Substitutions in a minibinder against a DUF3800 domain-containing protein

The target was a DUF3800 domain-containing protein from the Terrabacteria group.

Target sequence: MSSGQDEDSVSQPDRSVLEQEMVRTAFQKKAVSRLPATDVLDLAIAFFTDRGYRAGKTGRPNQIFVMGGREGGLPRVTGEVAARADVGRPGVTLVTLDSFGERLGPAMEAFYQELRNRRKQAR

Starting binder sequence: QYWSKEDDYEYEMNSIANVLYEGDLKKARRIVGALTKEEVRYLLEIAPGAPPEVIEILREKLRQ

All structures and binding outcomes were predicted from models of the complex, and none was measured.

In silico, the affinity of binder mutant p.Tyr21Trp/p.Ile31Arg was on par with that of the parent sequence, initially the starting binder. In helix 1, Trp21 still packed against target Leu74 and Pro75 but lacked the tyrosine's hydrogen bond to the Gly73 backbone. In helix 2, Arg31 gave up the isoleucine's contacts with target Leu18 and Glu21. Neither substitution was retained.

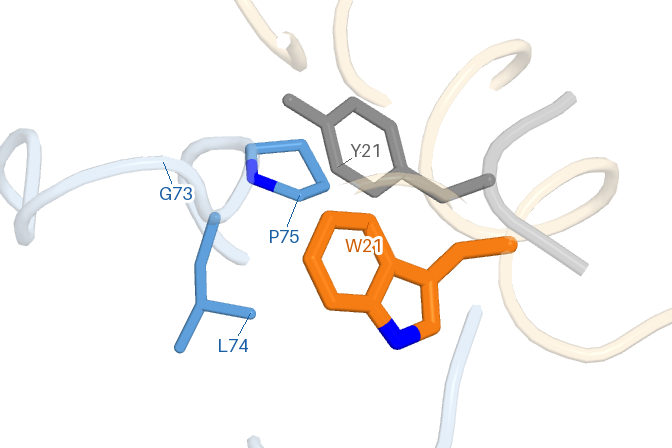
Close-up of p.Tyr21Trp near target Gly73, Leu74 and Pro75, with the old side chain gray, the new one orange and target residues blue. Throughout, dashed lines are the polar contacts of just the one model drawn; the discussion ignores those that don't recur across predictions.

Mutant p.Gln1Val and the parent sequence were predicted to bind about equally. This terminal residue formed a backbone-to-backbone hydrogen bond with target Lys57 in both, which probably made its side chain unimportant. Gln1 stayed.

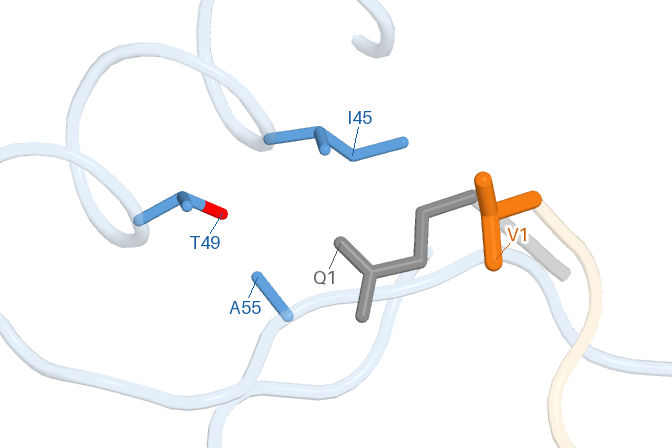
p.Gln1Val with target Ile45, Thr49 and Ala55.

The p.Val19Leu substitution was expected to leave the binder about as able to bind. The longer helix 1 side chain kept target Met22 and exchanged Thr25 for Phe100, apparently an even trade of packing partners. It was not adopted.

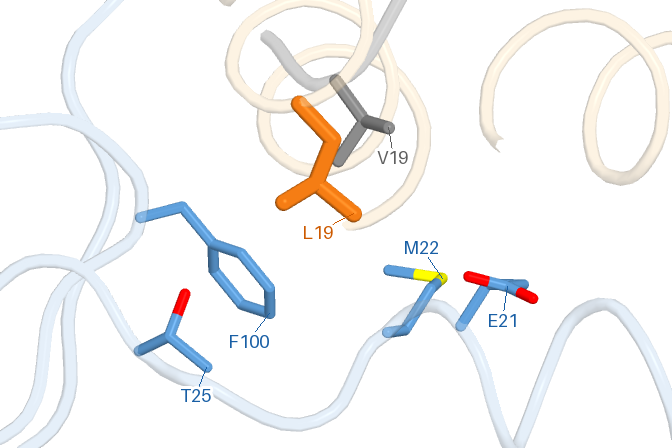
p.Val19Leu with target Met22, Thr25 and Phe100.

For p.Glu22Gln, predicted binding was improved. At the end of helix 1, glutamate had only grazed target Thr25, and glutamine only grazed Ala26 and Phe100. Elsewhere, binder Glu12 gained a salt bridge to target Arg15, while binder Asn18 and Ala34 lost some packing. These contacts did not clearly explain the gain. This mutant became the parent sequence.

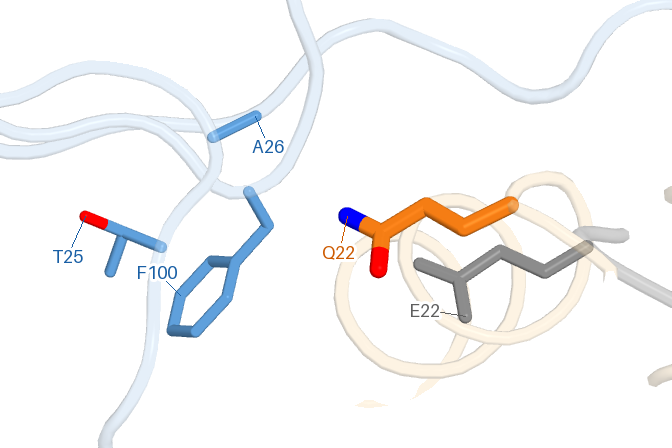
p.Glu22Gln with target Thr25, Ala26 and Phe100.

Put simply, p.Glu12Gln made the modelled binder hold the target much as before. Neutralizing this helix 1 residue removed the salt bridge to target Arg15, leaving glancing contact with Arg15 and Leu18. Contacts gained by binder Asn14, Asn18 and Ala34 may have compensated. Glu12 was kept.

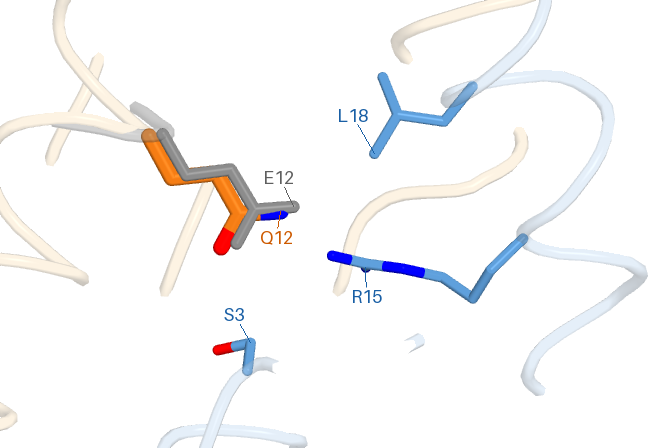
p.Glu12Gln with target Arg15 and Leu18.

The affinity of p.Glu10Met was estimated to be close to that of the parent sequence. Methionine in helix 1 preserved packing against target Met67 and replaced the salt bridge to Arg76 with packing, suggesting that the charge was dispensable. It was not carried forward.

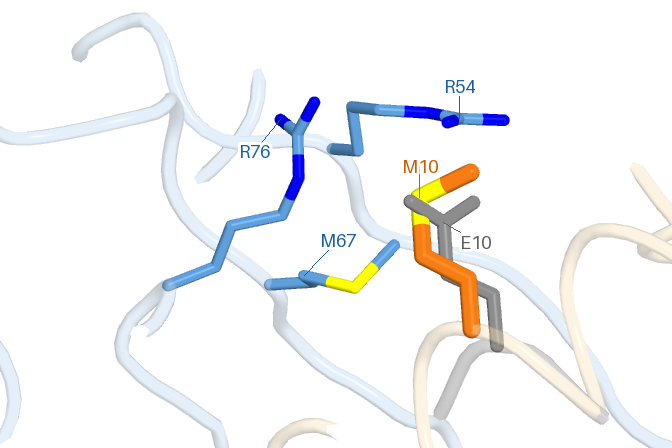
p.Glu10Met with target Arg54, Met67 and Arg76.

For p.Trp3Tyr/p.Glu10Phe, computed affinity fell far below that of the parent sequence. Trp3, in the N-terminal loop, had lain across target Arg54, Ala55, Gly56, Phe65 and Met67, with a backbone hydrogen bond to Lys57. Tyr3 lost this arrangement and shifted to target Lys57, Thr58 and Gly59. Phe10 packed against target Met67 and Arg76, as the tolerated methionine had. Loss of the broad indole ring was therefore the likelier cause, although neither substitution was tested alone. Both were discarded.

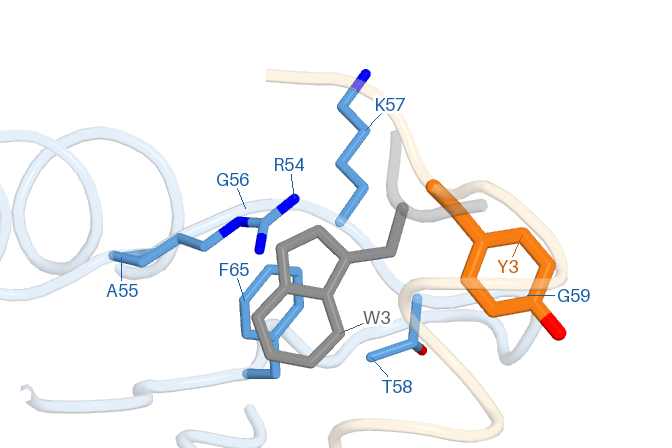
p.Trp3Tyr with target Arg54 through Gly59 and Phe65.

Mutant p.Asn18Gln was predicted to bind about as tightly as the parent sequence. The longer amide in helix 1 kept hydrogen bonds to target Thr78 and the Arg76 backbone, as well as packing against Phe100. It lost the bond to target Arg103 but added packing with Pro75 and Val77, perhaps in compensation. Asn18 remained.

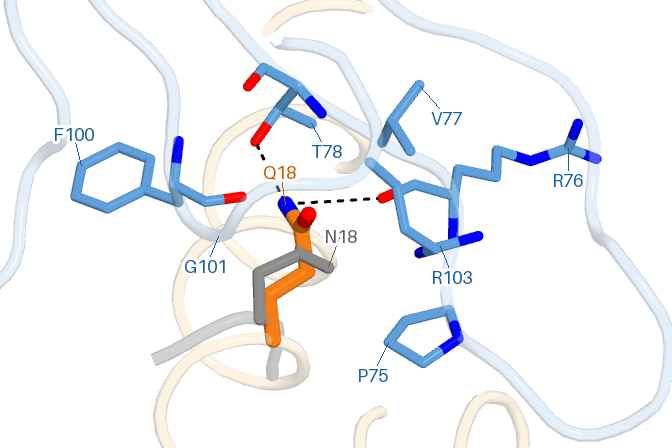
p.Asn18Gln with target Pro75 through Thr78, Phe100 and Arg103.

The p.Tyr11Gln/p.Ser15Asn pair was expected to leave the binder far less able to bind. In helix 1, Gln11 kept the tyrosine's contacts with target Phe65 and Thr78 and the hydrogen bond to the Gly79 backbone, but no longer packed against Gly79. Asn15, like serine, bonded to target Thr78 and touched Phe100. Binder Asn18 lost its bond to target Thr78, and binder Glu12 its salt bridge. These modest changes did not readily explain so large a decline, and the mutant was dropped.

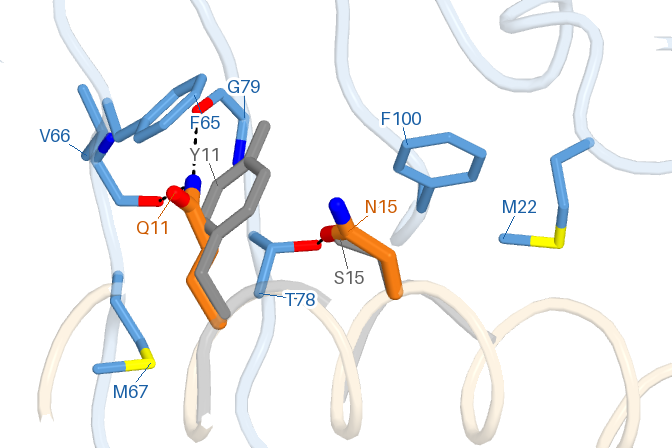
p.Tyr11Gln/p.Ser15Asn with target Phe65, Thr78, Gly79 and Phe100.

With p.Ile46Trp, predicted binding was essentially unchanged. This helix 3 position hydrogen-bonded to target Arg70 through its backbone, which either residue could supply. The indole added packing against that arginine without evident benefit and was not retained.

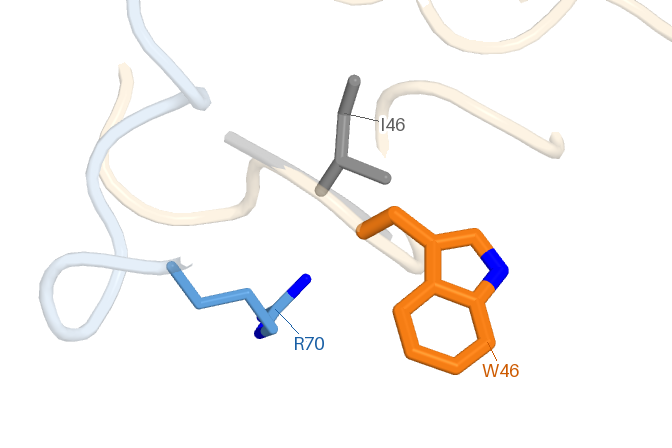
p.Ile46Trp with target Arg70.

In the model, p.Ser15Trp/p.Ile16Leu made the binder hold the target much less tightly. Trp15 touched target Met22, Ala26, Thr78, Ser99 and Phe100 but lacked the serine's hydrogen bond to Thr78. Leu16 kept target Leu18 and lost Met22. Nearby, binder Asn18 lost its bond to target Thr78, and binder Val19 lost contact with target Met22. The bulky ring may have displaced its helix 1 neighbors, though the two effects were not separated. Neither substitution was kept.

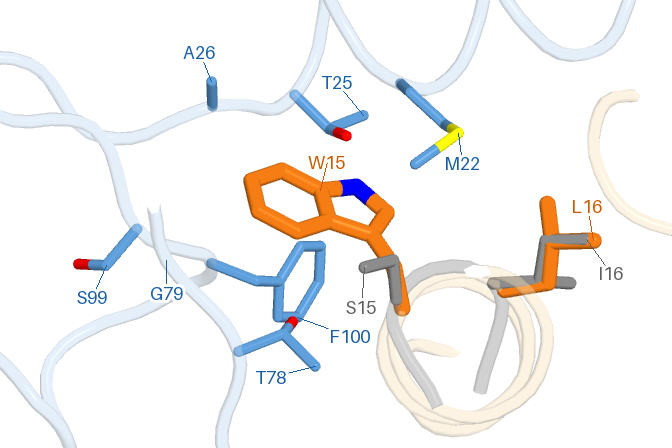
p.Ser15Trp/p.Ile16Leu with target Met22, Ala26, Thr78 and Phe100.

The estimated affinity of p.Tyr11Ile was similar to that of the parent sequence. Isoleucine packed against target Phe65, Met67 and Thr78 without the hydrogen bond to Gly79. Neither that bond nor an aromatic ring seemed essential, which turned suspicion toward Asn15 in the earlier p.Tyr11Gln/p.Ser15Asn mutant. Tyr11 was kept.

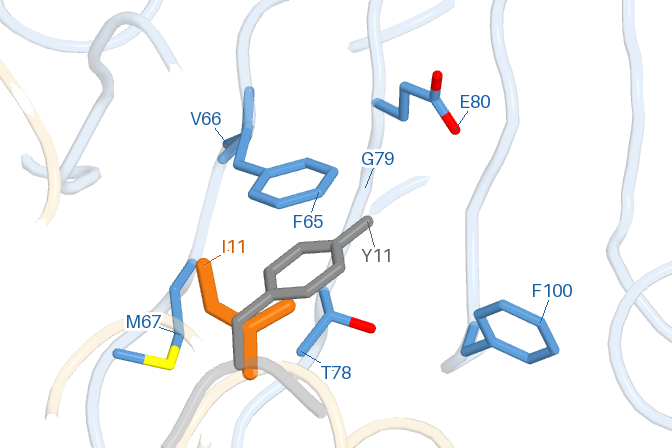
p.Tyr11Ile with target Phe65, Met67, Thr78 and Gly79.

In silico, the affinity of p.Leu35Phe declined relative to the parent sequence. Leucine, in the loop after helix 2, had only brushed target Pro13, Arg15 and Leu18. Phenylalanine packed against the latter two, but binder Ile16 lost target Leu18, and binder Asn18 lost its bond to target Thr78. The ring may have disturbed the seating of helix 1, and it was not adopted.

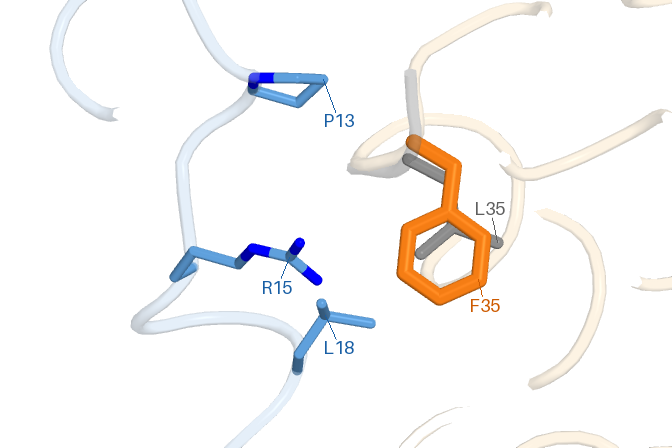
p.Leu35Phe with target Pro13, Arg15 and Leu18.

Mutant p.Tyr11Leu/p.Ser15Tyr was predicted to bind far more weakly than the parent sequence. It could not be placed reliably on the target, so its contacts could not be compared. Because isoleucine had been tolerated at position 11, crowding by Tyr15 near target Thr78 and Phe100 was a plausible but unproven cause. The mutant was discarded.

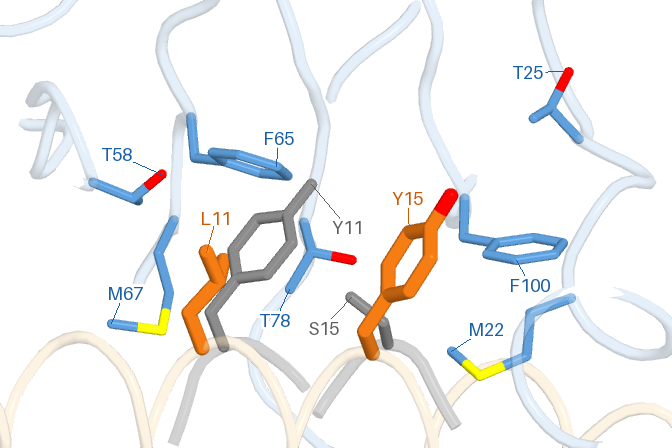
p.Tyr11Leu/p.Ser15Tyr with target Phe65, Thr78 and Phe100.

The p.Tyr2Phe substitution was expected to leave binding ability about the same. Without the hydroxyl, this N-terminal loop residue still packed against target Lys57 but lost Thr58, apparently a minor contact. Tyr2 stayed.

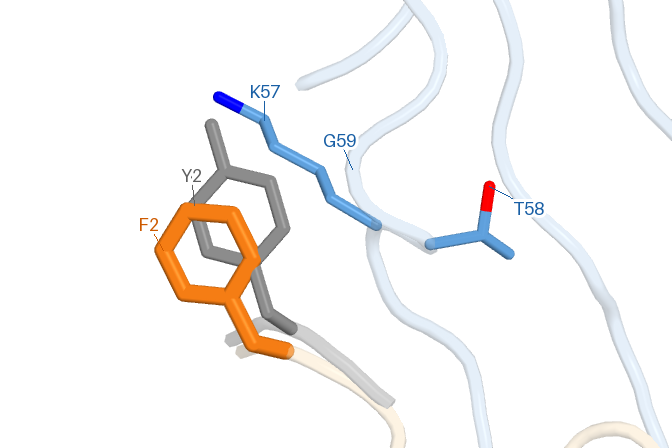
p.Tyr2Phe with target Lys57, Thr58 and Gly59.

For p.Tyr2Ser, computed binding was likewise little changed. Serine scarcely reached target Lys57 and lost Thr58, suggesting that the ring at position 2 contributed little. The parent sequence was kept.

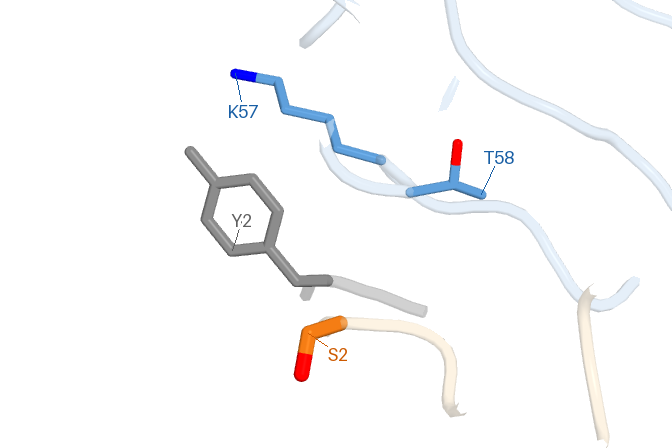
p.Tyr2Ser with target Lys57 and Thr58.

Put simply, p.Asp8Ile made the modelled binder hold the target more tightly. Aspartate, early in helix 1, had only skimmed target Phe65, whereas isoleucine packed against Thr58. Binder Ala34 gained packing with target Leu18 and a backbone hydrogen bond to Arg15, while binder Glu12 lost its salt bridge. Replacing a poorly engaged charge with a hydrophobic contact plausibly explained the gain. This mutant, carrying Ile8 and Gln22, became the parent sequence.

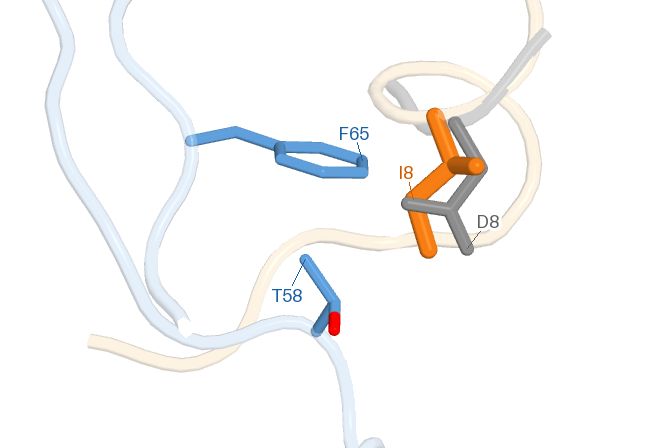
p.Asp8Ile with target Thr58 and Phe65.

The affinity of p.Gln22Glu/p.Lys27Arg was estimated to be higher than that of the parent sequence. Gln22 had made no stable contact, and the restored glutamate only grazed target Ala26. In helix 2, Lys27 had simply packed against target Glu21. Arg27 formed a salt bridge with it, hydrogen-bonded to the backbones of target Glu21 and Arg24, and packed against Arg24 despite their like charges. The guanidinium group's capacity for several bonds was the likelier source of the gain, although it was not tested alone. Both substitutions entered the parent sequence.

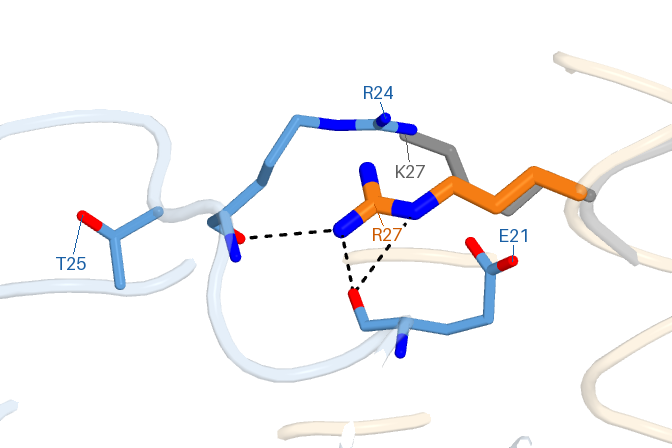
p.Lys27Arg with target Glu21, Arg24 and Thr25.

In silico, p.Tyr11Arg had an affinity on par with the parent sequence. Arginine packed against target Phe65 and Thr78, presumably through its aliphatic stem, and preserved the hydrogen bond to the Gly79 backbone. Binder Asn18 lost its bond to target Arg103. The substitution was not retained.

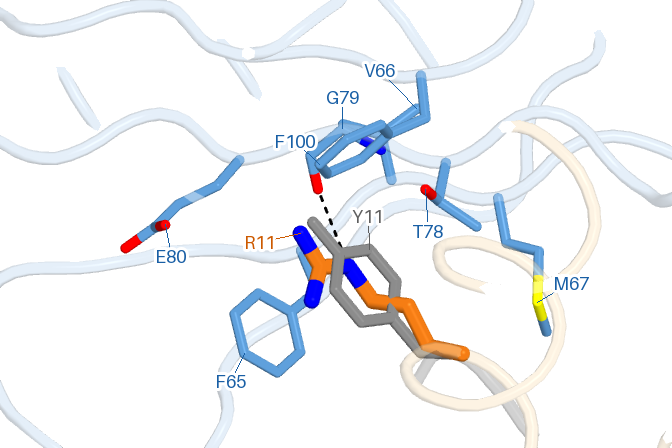
p.Tyr11Arg with target Phe65, Thr78 and Gly79.

The best design overall was p.Asp8Ile/p.Lys27Arg, with position 22 back to glutamate. Its interface was modelled with confidence, and it was predicted to bind far better than the starting binder.

Final binder sequence: QYWSKEDIYEYEMNSIANVLYEGDLKRARRIVGALTKEEVRYLLEIAPGAPPEVIEILREKLRQ

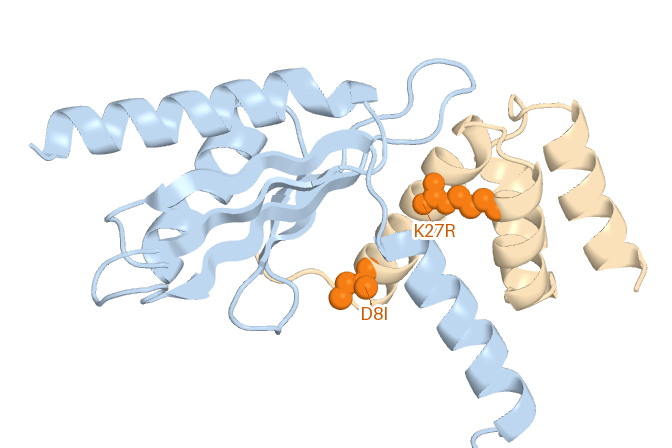
The final complex, with the target pale blue, the binder pale orange and side chains differing from the start as orange spheres.

Taken together, the predictions favored a broad tryptophan at binder position 3, covering the target strands around Ala55, Phe65 and Met67, and a small serine at position 15, beside target Thr78 and Phe100. Both preferences were inferred from double mutants. Along helix 1, they favored hydrophobic isoleucine at position 8 against target Thr58, and accepted tyrosine, isoleucine or arginine at position 11 against target Phe65 and Thr78. Either amide served at position 18, bonding to the target Arg76 backbone. In helix 2, arginine at position 27 appeared to suit target Glu21, alongside binder Arg30.

Binder positions 1, 2, 10, 12, 19 and 46 tolerated the single substitutions tried. The predictions argued against replacing Trp3, enlarging Ser15 or placing phenylalanine at position 35, and added bulk did not reliably help even where it touched more of the target.